Mutating a minibinder against a SnoaL 3 domain protein

The target is a protein with a SnoaL 3 domain (NTF 2 superfamily) from the Alteromonas/Salinimonas group.

Target sequence: MLRIAMVLLLLQIGSVHASDKAEIGTVLDDLHRYAANANMKAYFSLYNEDAVFIGTDASETWTLEDFKQYASPVFSSGKGWTYTPVERQITVAKSAQTAWFVEMLHSETYGTTRGTGVLVKSEDQWKIAQYHLTIPIPNAIARDVTSTIKAMDN

Starting binder sequence: METIEEKEKKFKIFKAYLFFVPQIVDSKEEIEEIIKKIEEVLEEMKEFLKELKELIKSSSGEELKELKRKYRINRRKYKNLKLYREYFKELRNQ

Predicted starting complex, target first:
């Protein structure tokens, strides 16, 4: 009786964590699906009110309002953009109120890209607080790439 | 009349938009329209650089330092957008 109750409690705890990771995975999958389907309203509904989007360019740290301004013409084209998740790791904080993730994405245009970010639980829903998109540079070519970038500065 | 900050934000938004354009255009005609838009923005940026030069002439102290910093940064952004235009020309030819 006591051992069975303890096993059921441990299974319940594991189920709670698995549910949070599953919900976060769904939010991130929906983010990319809504973008690919040009569903702007649904896409932005996944973000927390004060969320930040960080683009690939060094100058790009966007408030949600500014991100909507540049995303609007892309979504209005009816095509959106497509990043296909390849692999993902989600970590939920002990409090179960904050989570962070790393995901690798495939882009037909840019190849391998990386998304990282933070989600917060708001009114029992996981919302994106930060999404950072990066084009990772292989170490073997990093010197050549950074030399080119330095030359663009004059 | 747009402020300096509003112009800088407009150019920044346009550059961010261009990052997604190769993912959504299907035809040479669409790419050609993007090239024309880039050329329009390049002309606007050229006029903005002229405006900054005029303001620098009549400024001093900390305002002068800030305007020179903005001129240097925006001249670099202008050059980089010219490079981006060449990428779209190359994309059109594929």
């Amino acid at each position: 009786m006591l051992r069975i109750a303890m096993v059921l409690l441990l299974l319940q705890i594991g189920s709670v964590h698995a549910s949070d990771k599953a919900e976060i995975g769904t939010v991130l999958d929906d983010l990319h699906r809504y973008a690919a389907n040009a569903n702007m309203k649904a896409y932005f509904s996944l973000y927390n009110e004060d969320a930040v989007f960080i683009g690939t360019d060094a100058s790009e740290t966007w408030t949600l309002e500014d991100f909507k301004q540049y995303a609007s013409p892309v979504f209005s084209s009816g095509k959106g953009w497509t990043y296909t998740p390849v692999e993902r790791q989600i970590t939920v904080a002990k409090s179960a109120q904050t989570a962070w993730f790393v995901e690798m994405l495939h882009s037909e245009t840019y190849g391998t890209t990386r998304g990282t970010g933070v989600l917060v639980k708001s009114e029992d829903q996981w919302k994106i607080a930060q999404y950072h998109l990066t084009i990772p540079i292989p170490n073997a070519i990093a010197r050549d790439v950074t030399s080119t970038i330095k030359a663009m500065d004059n | 009349m747009e402020t300096i900050e509003e112009k800088e934000k407009k150019f920044k938004i346009f550059k961010a938009y261009l990052f997604f354009v190769p993912q959504i255009v299907d035809s040479k005609e669409e790419i050609e329209e993007i090239i024309k838009k880039i050329e329009e923005v390049l002309e606007e940026m050229k006029e903005f650089l002229k405006e900054l030069k005029e303001l620098i002439k009549s400024s001093s102290g900390e305002e002068l330092k800030e305007l020179k910093r903005k001129y240097r940064i925006n001249r670099r952004k202008y050059k980089n957008l010219k490079l981006y235009r060449e990428y779209f020309k190359e994309l059109r030819n594929q």

All structures and binding outcomes here are computed predictions, not measurements.

1. The starting binder is the first baseline, and its K15, in helix 1, forms a salt bridge with target D57. Does K15->R disrupt association with the target? Result: No, predicted association is essentially unaffected, and the baseline stays. Arginine keeps the charge but makes no lasting contact, suggesting that this bridge contributes little.

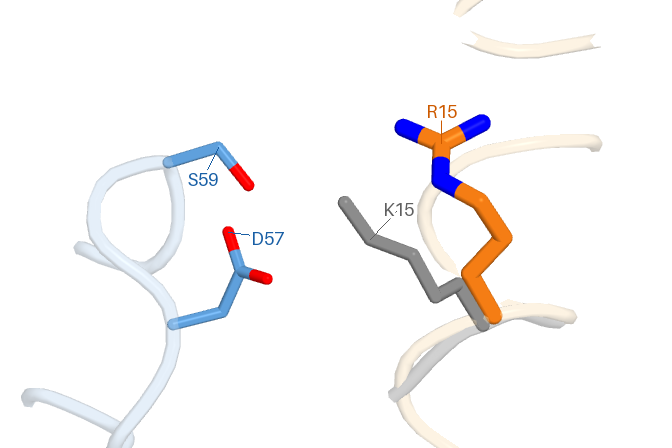
K15->R beside target D57 and S59, with the old side chain gray, the new one orange and target residues blue. In every panel, a dashed line is a polar contact in that particular model; a bond that most other predictions lack is treated as absent in the text.

2. In binder helix 1, K12 touches target S59 and W62, I13 meets target W62, Q69 and Y70, and I24 meets target V74, K79 and G80. Does K12->A + I13->F + I24->P weaken or strengthen association? Result: It greatly weakens predicted association and is dropped. No reliable binding arrangement emerges. Proline may distort the helix end, but the mutations cannot be judged separately.

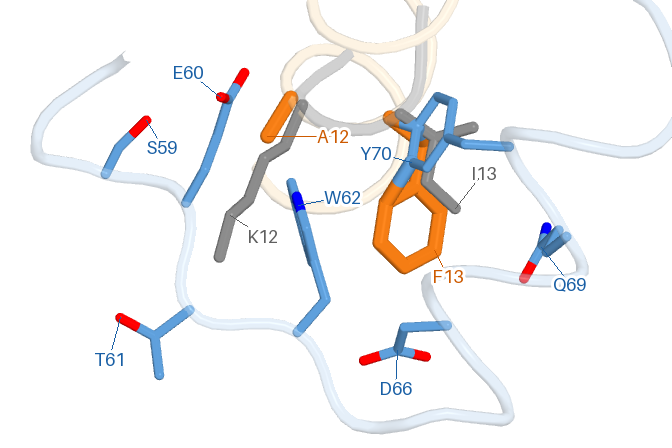
I13->F and K12->A with target S59, W62, D66, Q69 and Y70.

3. Binder I13 rests against target W62, Q69 and Y70, while binder S60, in a loop, has no regular partner. Does the binder bind better with I13->M + S60->G? Result: Yes, it is predicted to bind better, and this becomes the baseline. M13 keeps those neighbours and adds target D66, while G60 makes no contact. Flexible methionine may fit this surface better than branched isoleucine, though the loop mutation could also contribute.

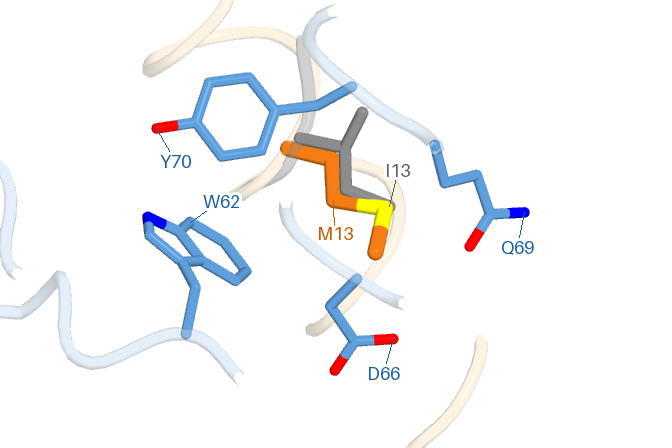
I13->M with target W62, D66, Q69 and Y70.

4. Binder M13 lies against target W62, D66, Q69 and Y70, and binder F20, further along helix 1, against target Y70, V74 and W81. How would M13->F + F20->L change engagement? Result: It weakens modelled engagement, so the baseline stands. Both positions lose target Y70, and binder Y17 loses target P73. Poorer packing around that tyrosine is a plausible cause, with either mutation potentially responsible.

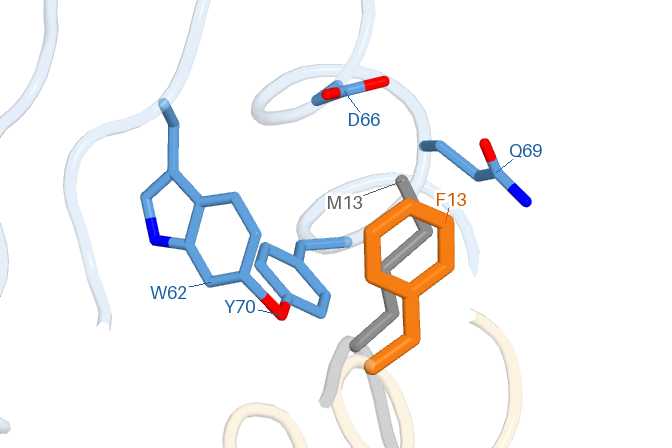
M13->F with target W62, D66, Q69 and Y70.

5. Binder K12 touches target S59 and W62, M13 covers the patch around target W62 and Y70, and Y17 meets target P73 and V74. Does K12->I + M13->F + Y17->V favour binding or disfavour it? Result: It strongly disfavours predicted binding and is discarded. The binder cannot be placed with confidence. Isoleucine and valine branch near the backbone and may suit this helix poorly, but no single cause is established.

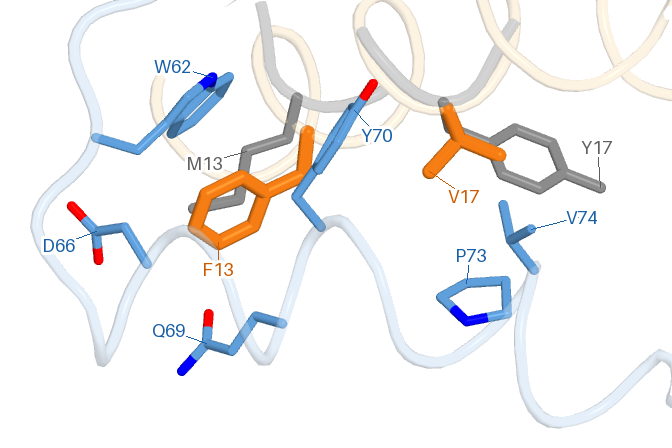
M13->F and Y17->V with target W62, Y70, P73 and V74.

6. Binder P22, late in helix 1, only grazes target T109 and Y110. If P22->V were made, would binding suffer? Result: No, predicted binding would actually improve, and V22 joins the baseline. Valine touches the same pair just as lightly. Elsewhere, binder F19 gains target L133, binder F20 gains target F53, and binder R76 hydrogen-bonds to the backbone of target D153. Removing proline may let the helix seat its aromatic side chains more deeply.

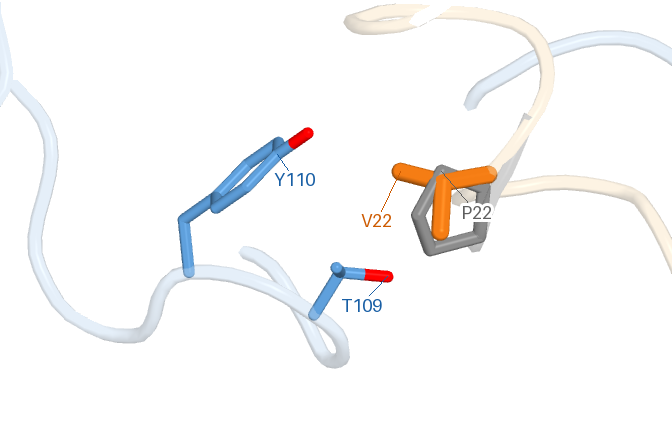
P22->V beside target T109 and Y110.

7. Binder M13 spans target W62, D66, Q69 and Y70. Does M13->G disrupt association? Result: Yes, predicted association is severely disrupted, so methionine stays. Glycine merely brushes target Y70. Binder K9 loses its bridge to target D66 and binder K12 loses target S59, and new contacts from binder K15 and F19 do not compensate. Glycine probably leaves a packing gap and may also loosen the helix.

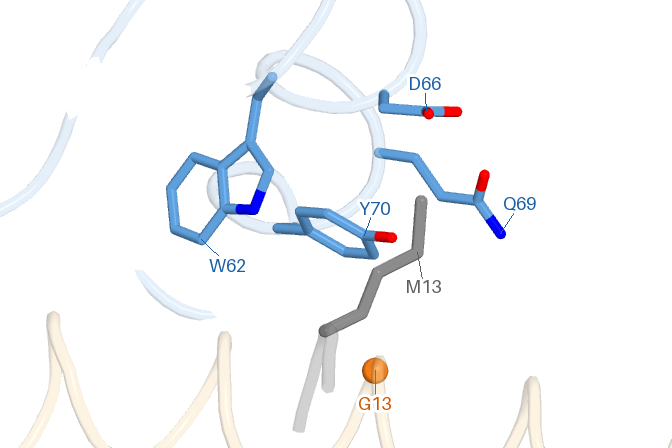
M13->G with target W62, D66, Q69 and Y70.

8. Binder Y17, F20 and I24 surround target V74, with F20 also reaching target F53, Y70 and W81. Does Y17->F + F20->Y + I24->M weaken or strengthen association? Result: It sharply weakens computed association and is not kept. There is no dependable model of the complex. An added hydroxyl at position 20 might be hard to bury, although any of these conservative-looking mutations could matter.

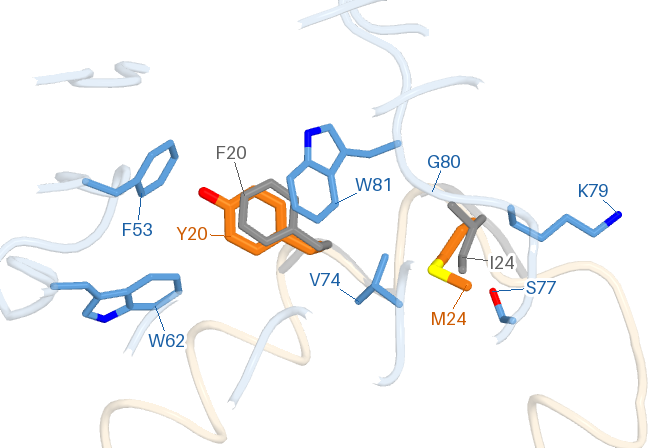
F20->Y and I24->M with target F53, V74, K79, G80 and W81.

9. Binder K9 forms a salt bridge with target D66, K12 hydrogen-bonds to the backbone of target S59, and I24 contacts target V74, K79 and G80. Does the binder bind better with K9->V + K12->S + I24->H? Result: No, predicted binding is far worse, and the baseline holds. V9 and S12 disengage, while H24 touches target K79 and hydrogen-bonds to the backbone of target G80. Binder F19 loses target L133, and binder F20 loses target F53 and Y70. These losses apparently outweigh new binder contacts at the target's C-terminus.

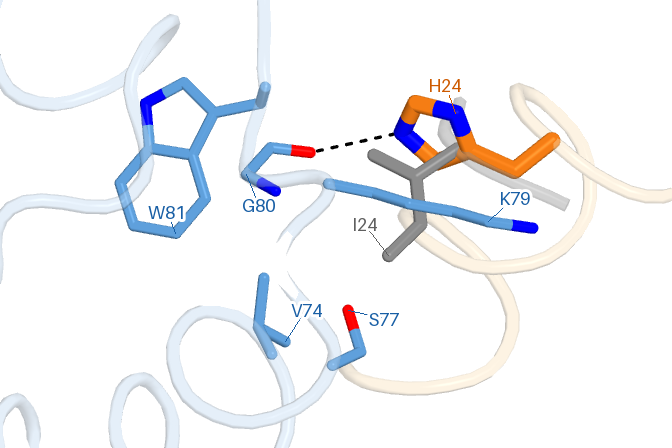
I24->H with target V74, S77, K79, G80 and W81.

10. Binder A16, in helix 1, nestles against target W62 and Y70, while binder L83, in helix 3, has no stable contact. How would A16->E + L83->F change engagement? Result: It greatly weakens predicted engagement and is dropped. The binder's placement becomes uncertain. Glutamate is probably too large and too charged for the space beside those rings, though its effect is not isolated.

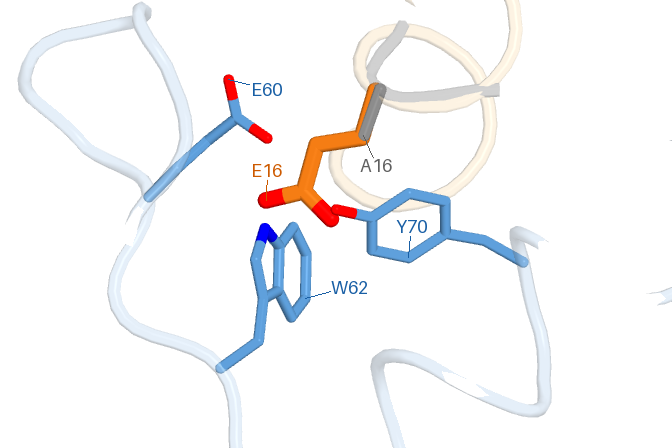
A16->E, laid onto the baseline's pose, with target E60, W62 and Y70.

11. Binder K9 and E30 form salt bridges with target D66 and K79, respectively, and binder R76, in helix 3, contacts target M152 and D153. Does K9->A + E30->Q + R76->L favour binding or disfavour it? Result: It heavily disfavours modelled binding, so the baseline remains. No trustworthy arrangement is found. Removing these charges together may cost the polar contacts that orient the binder.

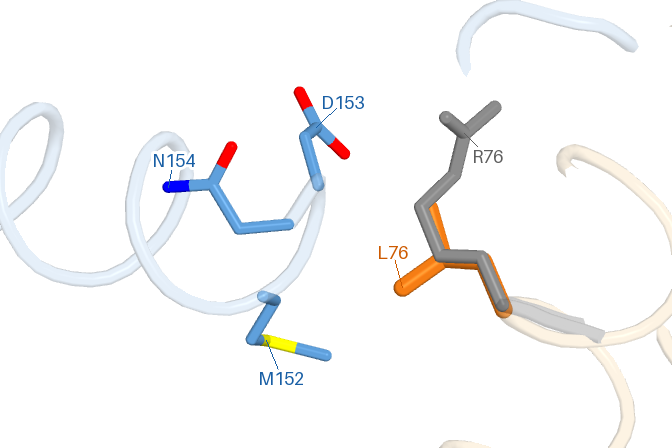
R76->L, overlaid on the baseline's pose, with target M152, D153 and N154.

12. Binder K15 now only skims target D57, I31 in binder helix 2 has no target partner, and N80 in binder helix 3 rests on target M152. If K15->R + I31->A + N80->D were made, would binding suffer? Result: No, it is predicted to improve, and all three enter the baseline. R15 and A31 make no lasting contact, and D80 only grazes target M152. Binder Y17 gains target Y70, while binder R76 loses its hydrogen bond to target D153. These contacts do not clearly explain the gain, and K15->R alone is neutral in round 1.

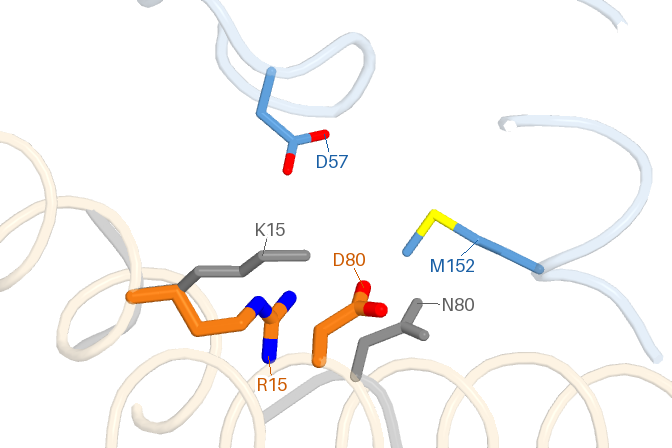
N80->D and K15->R with target D57 and M152.

13. Binder K89, in helix 3, has no persistent contact with the target. Does K89->I disrupt association? Result: No, computed association is about the same, and the baseline keeps lysine. Isoleucine finds no partner either, which probably explains why losing the charge matters so little.

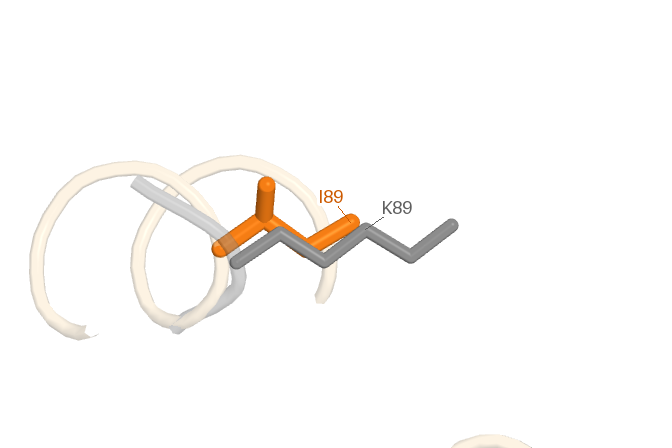
K89->I, with no target residue close enough to draw.

14. Binder I73 and N93 also sit in helix 3 without engaging the target. Does I73->L + N93->D weaken or strengthen association? Result: It is predicted to do neither and is not carried forward. Neither replacement gains a contact, consistent with both lying outside the interface.

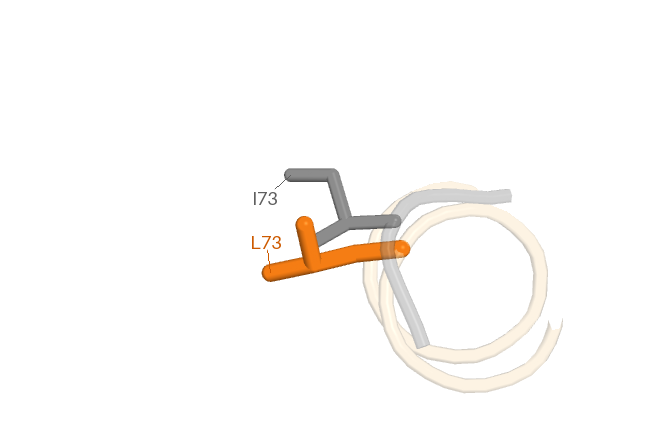
I73->L, with no target residue within drawing range.

15. Binder F20 sits among target F53, Y70, V74 and W81, and binder K77, in helix 3, brushes target D57. Does the binder bind better with F20->H + K77->I? Result: No, predicted binding is about the same, and the baseline stays. H20 keeps all those partners except target F53, and I77 has none. Binder R15 gains target D57 and S59, while binder K12 loses S59 and binder Y17 loses target Y70. Binder D80 also nears the like-charged target D57. Histidine's flat ring may stand in for phenylalanine, with the other shifts roughly cancelling.

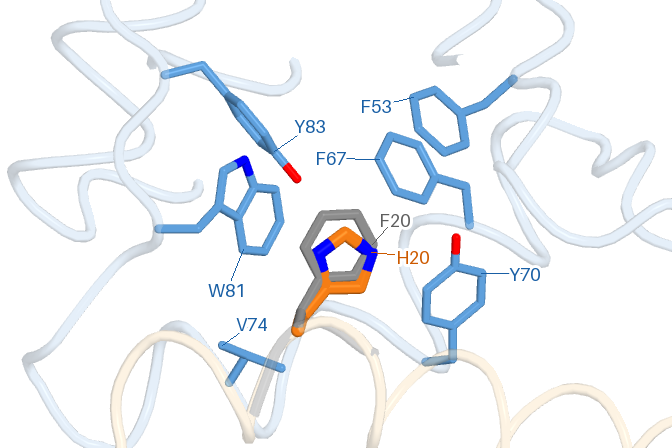
F20->H with target F53, F67, Y70, V74, W81 and Y83.

16. Binder A16 touches target W62 and Y70, and binder F20 meets target F53, Y70, V74 and W81. How would A16->M + F20->K change engagement? Result: It is expected to weaken engagement drastically and is discarded. The complex cannot be modelled reliably. Crowding at position 16, a buried charge at position 20, or both could be responsible.

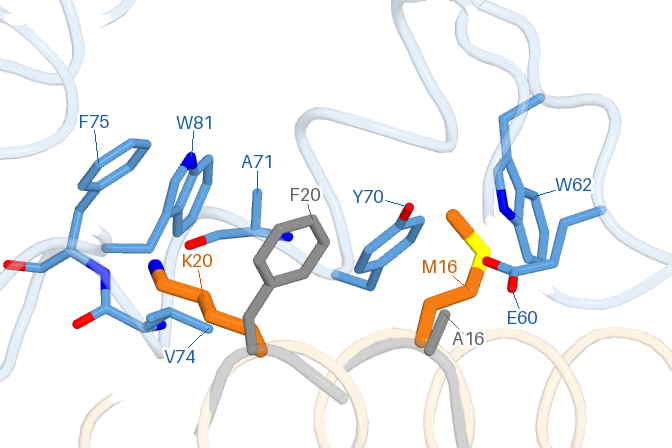
F20->K and A16->M, laid onto the baseline's pose, with target W62, Y70, V74 and W81.

17. Binder K12 contacts target S59 and W62, binder M13 covers target W62, D66, Q69 and Y70, and binder E62, in helix 3, has no target partner. Does K12->L + M13->F + E62->K favour binding or disfavour it? Result: It strongly disfavours predicted binding and is dropped. L12 keeps only target W62, F13 retains methionine's partners, and binder K62 makes no contact. Binder Y17 loses target Y70. The lost hydrogen bond to target S59 or the bulkier ring may be to blame, but neither is tested alone.

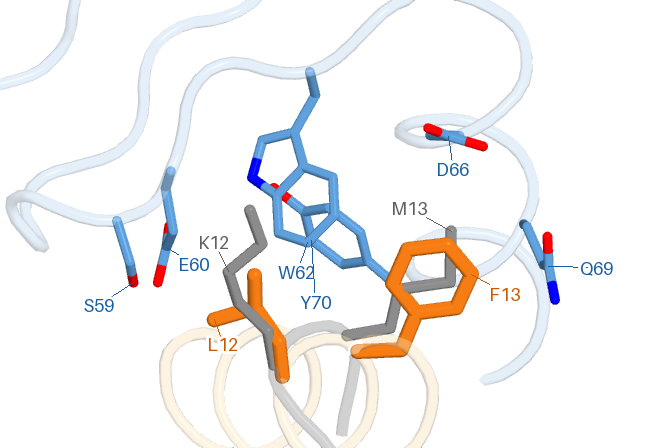
M13->F and K12->L with target S59, W62, D66, Q69 and Y70.

18. Binder E2, in the N-terminal loop, makes no sustained contact with the target. If E2->L were made, would binding suffer? Result: No, predicted binding would hold steady, and the baseline is unchanged. Leucine also stays unengaged, so this position probably has little influence.

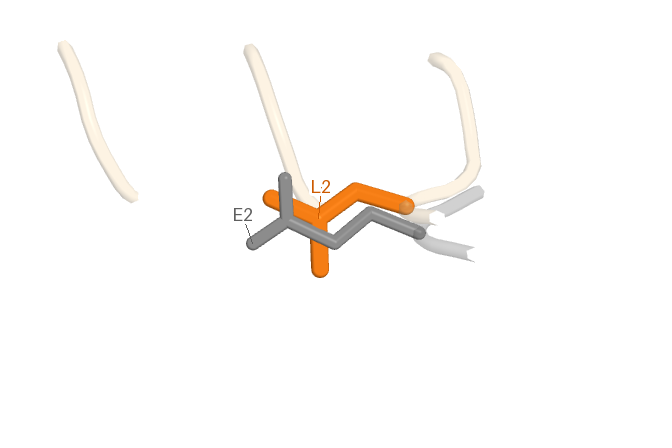
E2->L, with no target residue near enough to show.

The best design is the baseline from round 12, carrying I13->M + K15->R + P22->V + I31->A + S60->G + N80->D. It is predicted to bind far better than the starting binder, and its interface is modelled with confidence.

Final binder sequence: METIEEKEKKFKMFRAYLFFVVQIVDSKEEAEEIIKKIEEVLEEMKEFLKELKELIKSSGGEELKELKRKYRINRRKYKDLKLYREYFKELRNQ

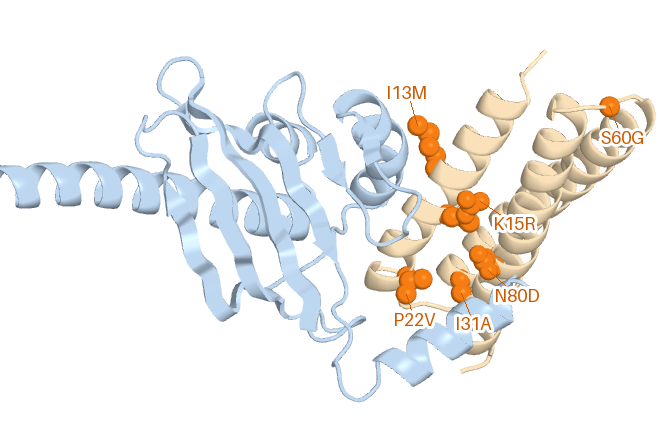
The final complex, with the target pale blue, the binder pale orange and side chains that differ from the start as orange spheres.

The predictions favour a binder whose first helix lays a largely hydrophobic face across the target's aromatic surface. Flexible M13 and small A16 cover target W62 and Y70, while binder Y17 and I24 flank target V74. Binder F19 meets target T56, Y110, L133 and I135, and binder Q23 hydrogen-bonds to target Y83, though neither is varied. Binder position 20 appears to suit a flat ring, phenylalanine or possibly histidine, and position 22 does better with valine than proline. Around this core, the favoured design keeps charged side chains: K9 for target D66, K12 for the backbone of target S59, D26 and E30 for target K79, and R76 for target D153.

The clearest thing the predictions disfavour is glycine at binder position 13. On evidence from combined mutations only, they also argue against phenylalanine at 13, larger residues at 16, leucine, tyrosine or lysine at 20, replacing K12, Y17 or I24, and stripping several charged contacts at once.